Mutating a minibinder against gluconokinase

The target is gluconokinase from Lipomycetaceae: MSHSYTVWVVAGPAGCGKTTVAEFLSKELDAPYVEGDSLHSAENIHKMSIGIALTDDDREPWLKKIVPETFHSIKAQSKPEGQHYGIVTCSALKKKYRDVIRASIRELRDRYGVSVGVRFLFMSMDEEVLLERVRGRQGHYMKESMVASQLRIQELPTVSEIDSVYLNVTHKTPDEVNKLAMQAVRSLP

The starting binder is: MTKKELKKKIDKIVKEYPPDRKTLFLLPFDDGSSLSLLAIPPKDPDDPNAKPRFNLSEPKGDEEFSEKQEKKIKKFLKELKKALKKQKKKRKR

Computed backbone of the complex, before any changes:
């Protein structure tokens, strides 16, 4: 299904290269790039800063911003009518988080009367390889435990998630991953 | 090996080990071209008549792959089978 506006969510655990892919896609598609973590409320930022884990109730308002804020960035480009893309990073590790993001599209369609779609590029890496990469960095032992936790809780896209493409990026170079990301976009216009 | 023969081999693997999710695979060749495969799960995993699908993007050129490409393709097919088989095991647990 083709949309006038398509938001690509680059998803998956930390350390898999989401930012690199998002920057590449932004350049190749002439699309704005939004860092999804920048959309957290001040309250969520505070909780995270003092070591309090966010609840799903804390996440929901943030998840609801992912697509609308990226859509507004597309509109701010003032491009002529046609197909337009926006790129946003968001771990979106569980299906229920991806479902909150999907639901936010309905409000946009109703408000603006436009064809808006969302797609997920879910990046992951074999646990052993990802932990070895993180372990190889000096002073990052806490980051290793965070990555291990994310791998345990992640829910890879299911068969019902027809808007999602899974990339296993284990042992892939950045160039190979970027080629895969562009192919995913071409495969789900 | 021909592109048609490759499609038949991929079809057999994907039908034997249906993916749980749309999964993209890449095989780069030395000349900078690549082969990419999007493996697509059946629409309804509980429907025995629902079949998995795939989209294959191939390098432009001749219908037959070179001997060097064919060697890499054979390795790719083994890795594809292994990867999809691994998805099936996780699905049960």
């Amino acid at each position: 299904m083709s949309h006038s506006y398509t938001v690509w969510v680059v998803a998956g655990p930390a350390g898999c290269g989401k930012t690199t892919v998002a920057e590449f896609l932004s350049k190749e598609l002439d699309a704005p790039y939004v860092e999804g973590d920048s959309l957290h409320s001040a309250e969520n930022i505070h909780k995270m800063s003092i070591g309090i884990a966010l609840t799903d109730d804390d996440r929901e308002p943030w998840l609801k911003k992912i697509v609308p804020e990226t859509f507004h960035s597309i509109k701010a480009q003032s491009k002529p009518e046609g197909q337009h893309y926006g790129i946003v990073t968001c771990s979106a590790l569980k299906k229920k988080y991806r479902d909150v993001i999907r639901a936010s599209i309905r409000e946009l369609r109703d408000r603006y009367g436009v064809s808006v779609g969302v797609r997920f590029l879910f990046m992951s890496m074999d646990e052993e390889v990802l932990l070895e990469r993180v372990r190889g960095r000096q002073g990052h032992y806490m980051k290793e435990s965070m990555v291990a936790s994310q791998l345990r809780i992640q829910e890879l896209p299911t068969v019902s998630e027809i808007d999602s493409v899974y990339l296993n990026v284990t042992h892939k170079t950045p160039d190979e991953v970027n080629k895969l990301a562009m192919q995913a976009v071409r495969s789900l216009p | 090996m021909t592109k048609k023969e490759l499609k038949k081999k991929i079809d057999k693997i994907v039908k034997e080990y249906p993916p749980d999710r749309k999964t993209l695979f890449l095989l780069p060749f030395d000349d900078g071209s690549s082969l990419s495969l999007l493996a697509i799960p059946p629409k309804d995993p509980d429907d025995p008549n629902a079949k998995p699908r795939f989209n294959l993007s191939e390098p432009k050129g001749d219908e037959e792959f070179s001997e060097k490409q064919e060697k890499k393709i054979k390795k790719f097919l083994k890795e594809l089978k292994k990867a999809l088989k691994k998805q099936k095991k996780k699905r049960k647990r």

All structures and binding outcomes here are computed predictions, and none has been tested by experiment.

What does L24A/P41R do to the starting binder? Leu24, in its first strand, makes a backbone hydrogen bond with the target's Tyr166 and nestles among target Leu167, Leu180, Gln183 and Ala184. Pro41, in a binder loop, rests against the target's Val159.

Prediction: The mutant scores far below the starting design, which remains the current lead. No reliable binding arrangement emerges. Alanine probably leaves a largely hydrophobic site underfilled, but the proline changes too, so either mutation could be responsible.

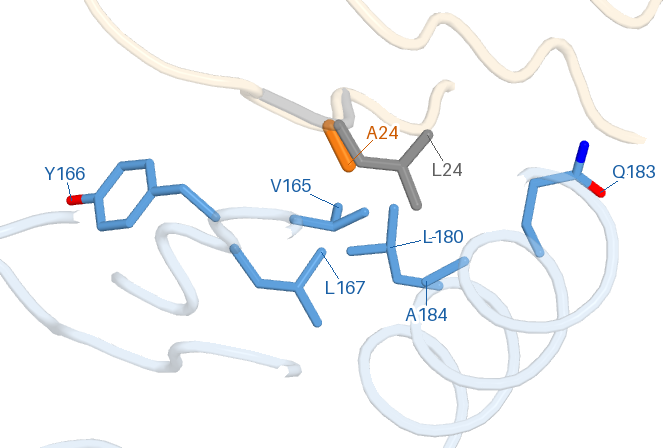
L24A, overlaid on the earlier pose near target Tyr166, Leu167, Leu180 and Ala184, with the old side chain gray, the new one orange and target residues blue. These views use one predicted model apiece and draw its polar contacts as dashes; the text goes by what most predictions agree on, which may be fewer bonds.

How does K86Y fare? Lys86, in the binder's second helix, forms a salt bridge with the target's Asp126.

Prediction: This mutation is expected to hurt and is not kept. The mutant cannot be placed on the target with confidence. Tyrosine has no positive charge to pair with aspartate, so losing the salt bridge is a likely cause.

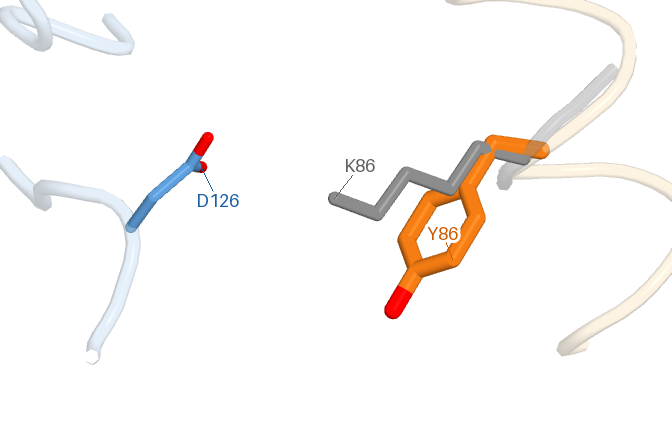
K86Y beside the target's Asp126.

What happens with R21Q? The binder's loop residue Arg21 lies against the target's Leu156, Pro157 and Tyr166, and hydrogen bonds to the backbone of Pro157.

Prediction: Predicted affinity falls sharply, and Arg21 stays. The modelled complex is too uncertain to give new contacts. Glutamine can donate hydrogen bonds, but it is shorter and uncharged, and may be unable to cover this surface while reaching the target's backbone.

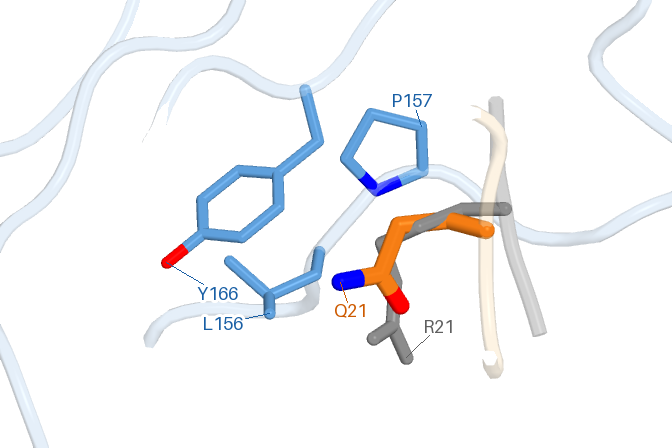
R21Q with target Leu156, Pro157 and Tyr166.

What is the effect of K22I, next door in the same loop? The binder's Lys22 touches the target's Ile162 and hydrogen bonds to its backbone, while its own main chain pairs with that of target Tyr166.

Prediction: The mutant scores far above the starting design and becomes the current lead. Ile22 gives up the hydrogen bond to Ile162 but still touches that residue, keeps the Tyr166 pairing and adds contact with the target's Val165. Binder Leu38 also meets target Ser187. A branched, nonpolar side chain probably suits these hydrophobic neighbors better than lysine does, and may favor the extended backbone needed to pair with a strand.

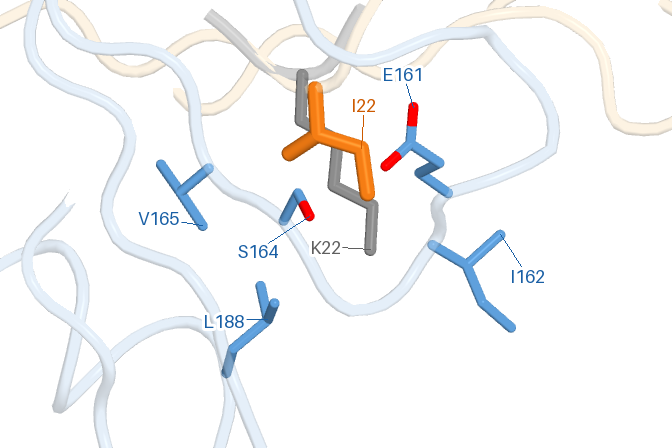
K22I among target Ile162, Ser164, Val165 and Leu188.

Where does D20T leave the design? Asp20, in that same binder loop, makes a main-chain hydrogen bond with the main chain of the target's Val159.

Prediction: The mutant comes out about level with the current lead, which keeps Asp20. Thr20 makes the same bond. Because only backbone atoms take part, the side chain plausibly matters little.

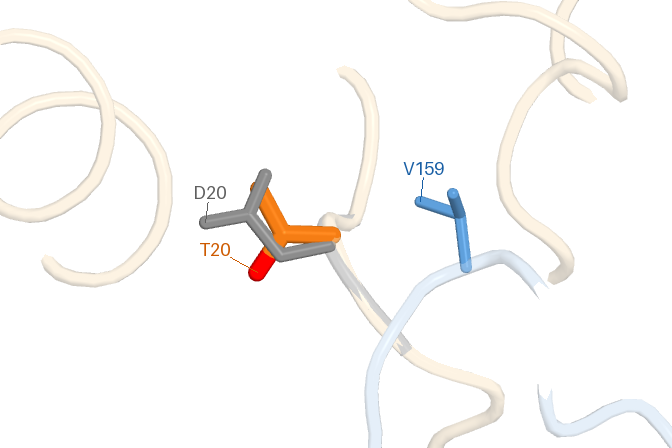
D20T next to the target's Val159.

How does L24R/F25Y compare with the current lead? In the binder's first strand, Leu24 pairs with target Tyr166 and sits between target Leu167 and the helix carrying Leu180, Gln183 and Ala184. Binder Phe25 only grazes the target's Leu180.

Prediction: The pair is expected to hurt badly and is dropped. No dependable complex is found. Burying a charged arginine among leucines would be costly, which makes L24R a plausible cause, but neither mutation is tested separately.

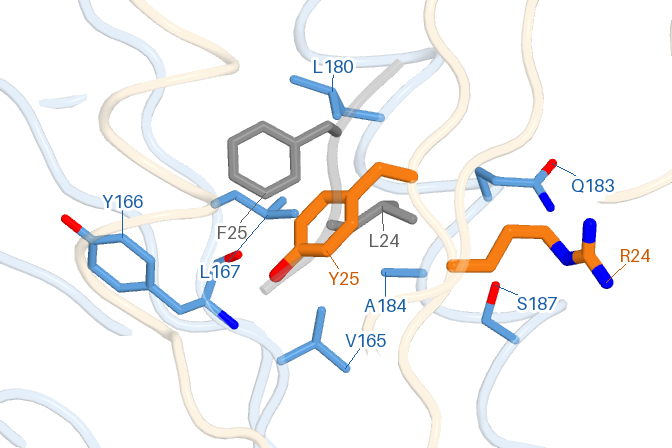
L24R/F25Y, overlaid on the earlier pose, with target Tyr166, Leu167, Leu180, Gln183 and Ala184.

What follows from P41L? The binder's loop residue Pro41 contacts the target's Val159.

Prediction: There is a large fall in predicted affinity, so proline is retained. How the mutant would sit on the target is unclear. Leucine is also nonpolar, which suggests that proline's compact shape or its restraint on the loop is what counts. P41R may therefore have contributed to the first mutant's result.

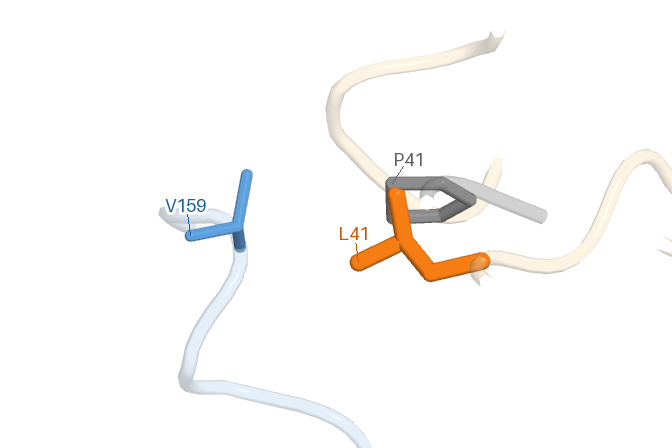
P41L alongside the target's Val159.

What comes of I22N? The binder's Ile22 rests against target Ile162 and Val165, with its backbone bonded to that of target Tyr166.

Prediction: The mutant scores below the current lead, and isoleucine stays. Asn22 keeps the Tyr166 pairing and the Val165 contact, and adds hydrogen bonds to the backbone of target Ile162 and Ser164. However, it no longer packs against Ile162, binder Leu26 loses contact with target Lys179, and binder Leu38 parts from target Ser187. As with lysine, polar bonds here seem to be worth less than isoleucine's nonpolar fit, perhaps because they merely replace bonds to water.

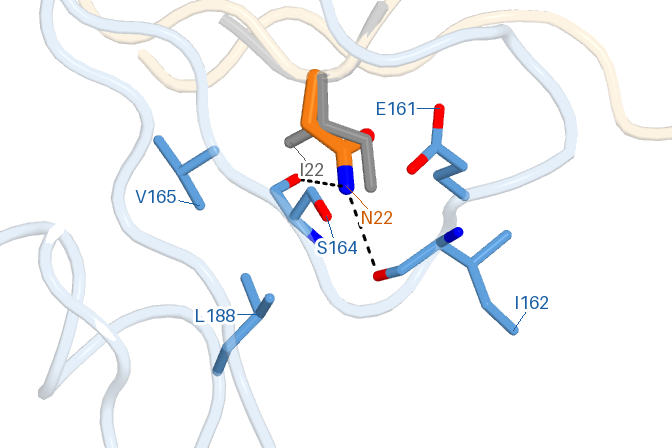
I22N among target Ile162, Ser164, Val165 and Leu188.

What does R21Y do? It puts an aromatic ring in place of the binder arginine that spans target Leu156, Pro157 and Tyr166 and hydrogen bonds to the Pro157 backbone.

Prediction: This mutant scores far below the current lead and is set aside, with no trustworthy placement on the target. Neither glutamine nor tyrosine substitutes here, so the site seems to favor arginine's combination of a long, flexible stem and a charged, hydrogen-bonding tip.

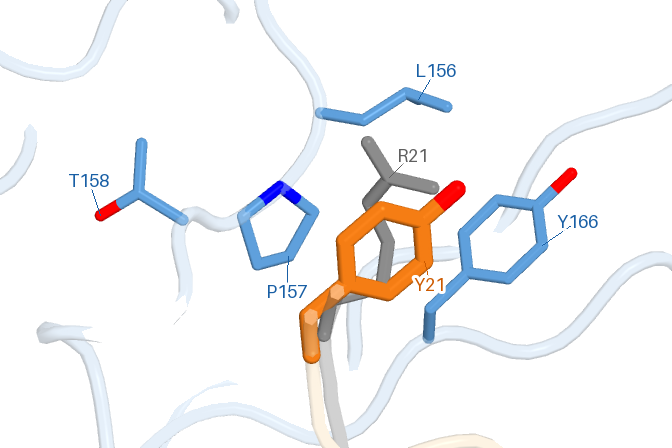
R21Y with target Leu156, Pro157, Thr158 and Tyr166.

How does S36F/A50G fare? In the current lead, Ser36 of the binder's second strand touches the target's Gln183 and hydrogen bonds to it. Ala50 lies in a binder loop and has no consistent contact with the target.

Prediction: Predicted affinity rises sharply, and the mutant becomes the current lead, carrying both mutations along with K22I. Phe36 loses the hydrogen bond but spreads across Lys179, Leu180 and Gln183 on the target helix, while binder Leu26 trades its contact with target Lys179 for one with Glu176. Gly50 remains outside the interface. The ring probably helps by covering the leucine and the hydrocarbon stems of its two polar neighbors, though an indirect effect of A50G cannot be excluded.

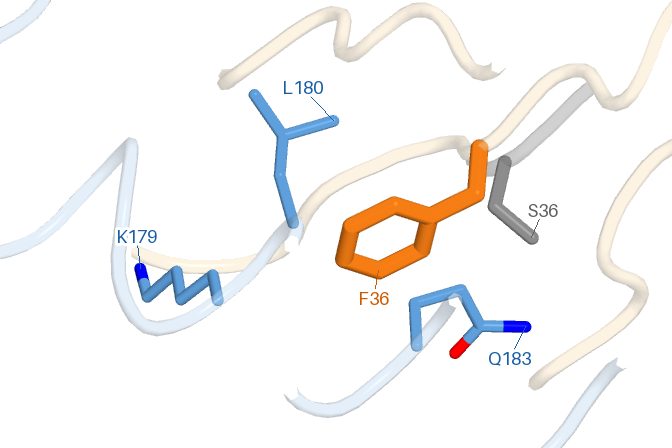
S36F against target Lys179, Leu180 and Gln183.

What happens with R21L/I22L? The binder's Arg21 contacts target Leu156, Pro157 and Tyr166 and bonds to the Pro157 backbone. Binder Ile22 touches target Ile162 and Val165 and pairs with Tyr166.

Prediction: Together these mutations are expected to hurt greatly, and neither is kept. Leu21 still meets Leu156 and Tyr166 but loses both interactions with Pro157. Leu22 retains Val165 and the Tyr166 pairing, but exchanges Ile162 for target Leu188. The backbone bond between binder Asp20 and target Val159 also disappears. The binder loop appears to lose much of its hold on the target loop, although the cost cannot be divided between the two mutations.

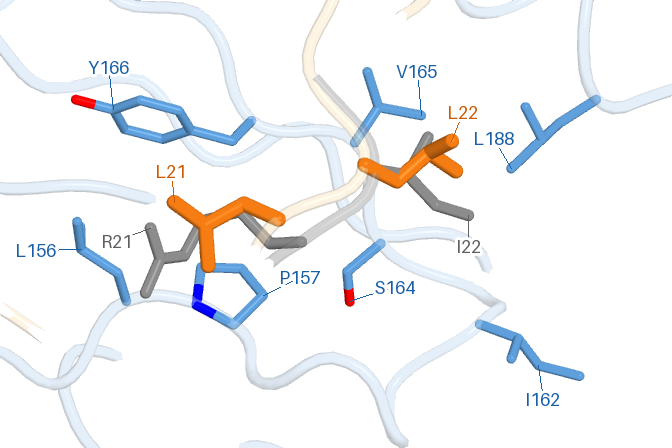
R21L/I22L with target Leu156, Pro157, Ile162, Val165, Tyr166 and Leu188.

What is the effect of R91K? Arg91, in the binder's second helix, makes no lasting contact with the target.

Prediction: Predicted affinity is essentially unchanged, and the current lead keeps Arg91. Lys91 does not engage the target either. Exchanging one positive side chain for another away from the interface presumably disturbs little.

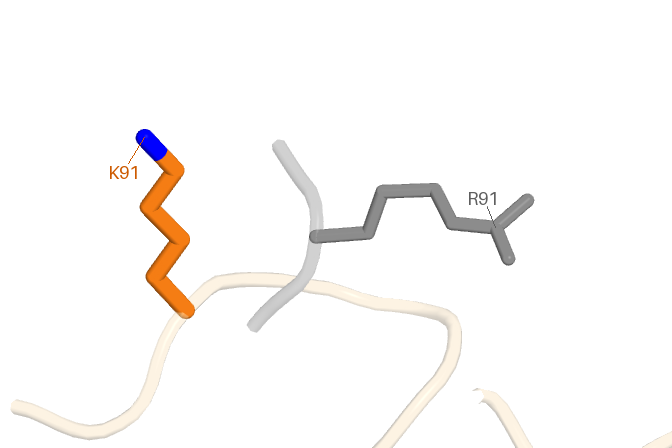
R91K, with the old binder overlaid on the new pose and no target residue near enough to draw.

How does F36D/L38N compare? Both positions are in the binder's second strand, where Phe36 covers target Lys179, Leu180 and Gln183, and Leu38 now only brushes target Val165 and Ser187.

Prediction: The mutant scores far below the current lead and is discarded. Its position on the target is unresolved. Aspartate might in principle pair with Lys179, but two small polar side chains probably remove useful nonpolar surface and may weaken the strand. Their separate effects are unknown.

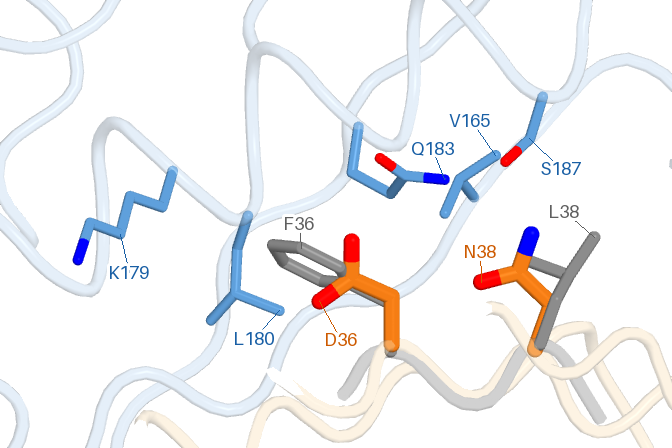
F36D/L38N, overlaid on the earlier pose, near target Val165, Lys179, Leu180, Gln183 and Ser187.

Where does F36M leave the design? Methionine replaces the binder ring that lies across target Lys179, Leu180 and Gln183.

Prediction: Predicted affinity falls steeply, so Phe36 stays. No convincing arrangement is available to show new contacts. Methionine is nonpolar too, so hydrophobicity alone seems insufficient, and a flat, rigid ring may be what fits. Since Gly50 is still present, this result also supports a role for Phe36 in the earlier gain.

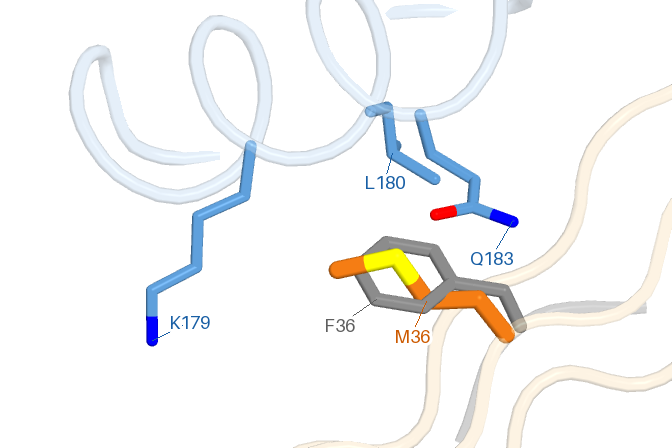
F36M beside target Lys179, Leu180 and Gln183.

What follows from F36Y? It adds a hydroxyl to the same binder ring, which contacts target Lys179, Leu180 and Gln183.

Prediction: The mutant scores about the same as the current lead, which retains phenylalanine. Tyr36 touches Lys179 and Gln183 but no longer Leu180. That suggests an aromatic ring against this helix matters more than the particular contact with Leu180.

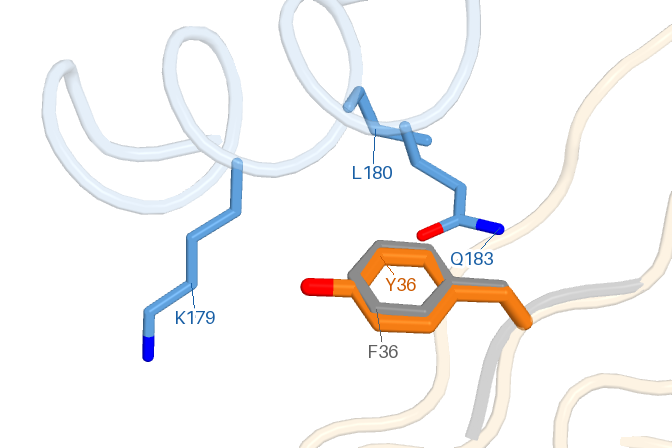
F36Y with target Lys179, Leu180 and Gln183.

What does L24S/S57A do? The binder's Leu24 pairs with target Tyr166 and sits among target Leu167, Leu180, Gln183 and Ala184. Ser57, in a binder loop, has no regular contact with the target.

Prediction: The combination is expected to hurt severely, and the current lead stands. The complex cannot be modelled reliably. Serine is probably too small and polar for the site, although S57A could also affect the binder's fold. Alanine, arginine and serine at position 24 all accompany large predicted losses, but each comes with a second mutation.

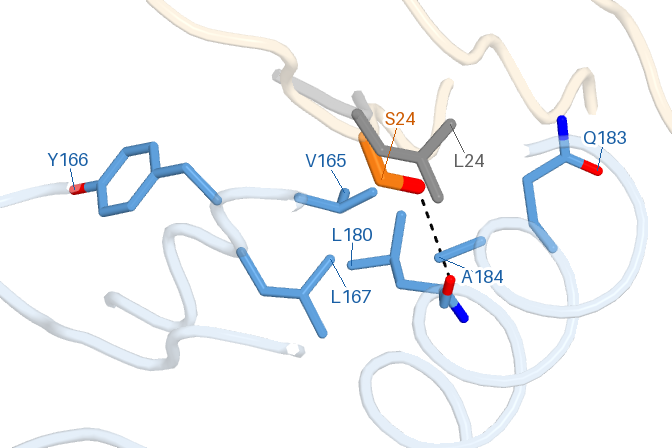
L24S near target Tyr166, Leu167, Leu180, Gln183 and Ala184.

The best design overall is K22I/S36F/A50G, which scores far above the starting binder and has a confidently predicted interface. Its sequence is: MTKKELKKKIDKIVKEYPPDRITLFLLPFDDGSSLFLLAIPPKDPDDPNGKPRFNLSEPKGDEEFSEKQEKKIKKFLKELKKALKKQKKKRKR

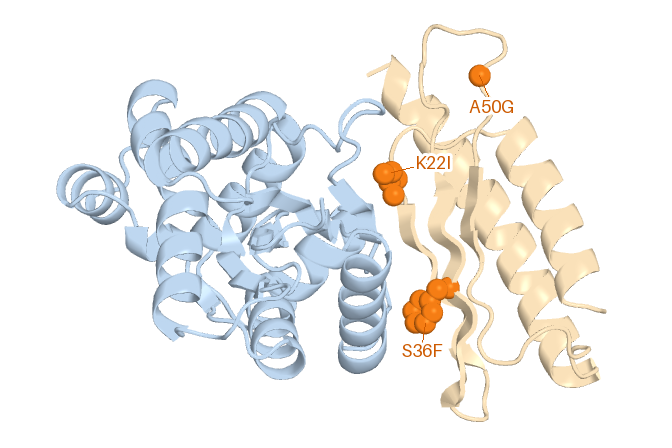
The whole final complex, with the target pale blue, the binder pale orange and the side chains that differ from the start as orange spheres.

Against this target, the predictions favor a binder whose backbone at positions 22 and 24 pairs with target Tyr166, supported by nonpolar side chains. Isoleucine at 22, against target Ile162 and Val165, does better than lysine or asparagine despite their extra hydrogen bonds. Leucine at 24 appears suited to the space between target Leu167 and the neighboring helix, so small or charged replacements look risky. Binder position 36 favors an aromatic ring, phenylalanine or tyrosine, against target Lys179 and Gln183, and methionine is no substitute.

Around that core, the predictions favor keeping binder Arg21 bonded to the backbone of target Pro157, binder Pro41 against target Val159, and binder Lys86 paired with target Asp126. They argue against uncharged replacements at 21 or 86 and bulkier ones at 41. The substitutions tried at position 20, which bonds through its backbone, and at position 91, away from the interface, make little predicted difference.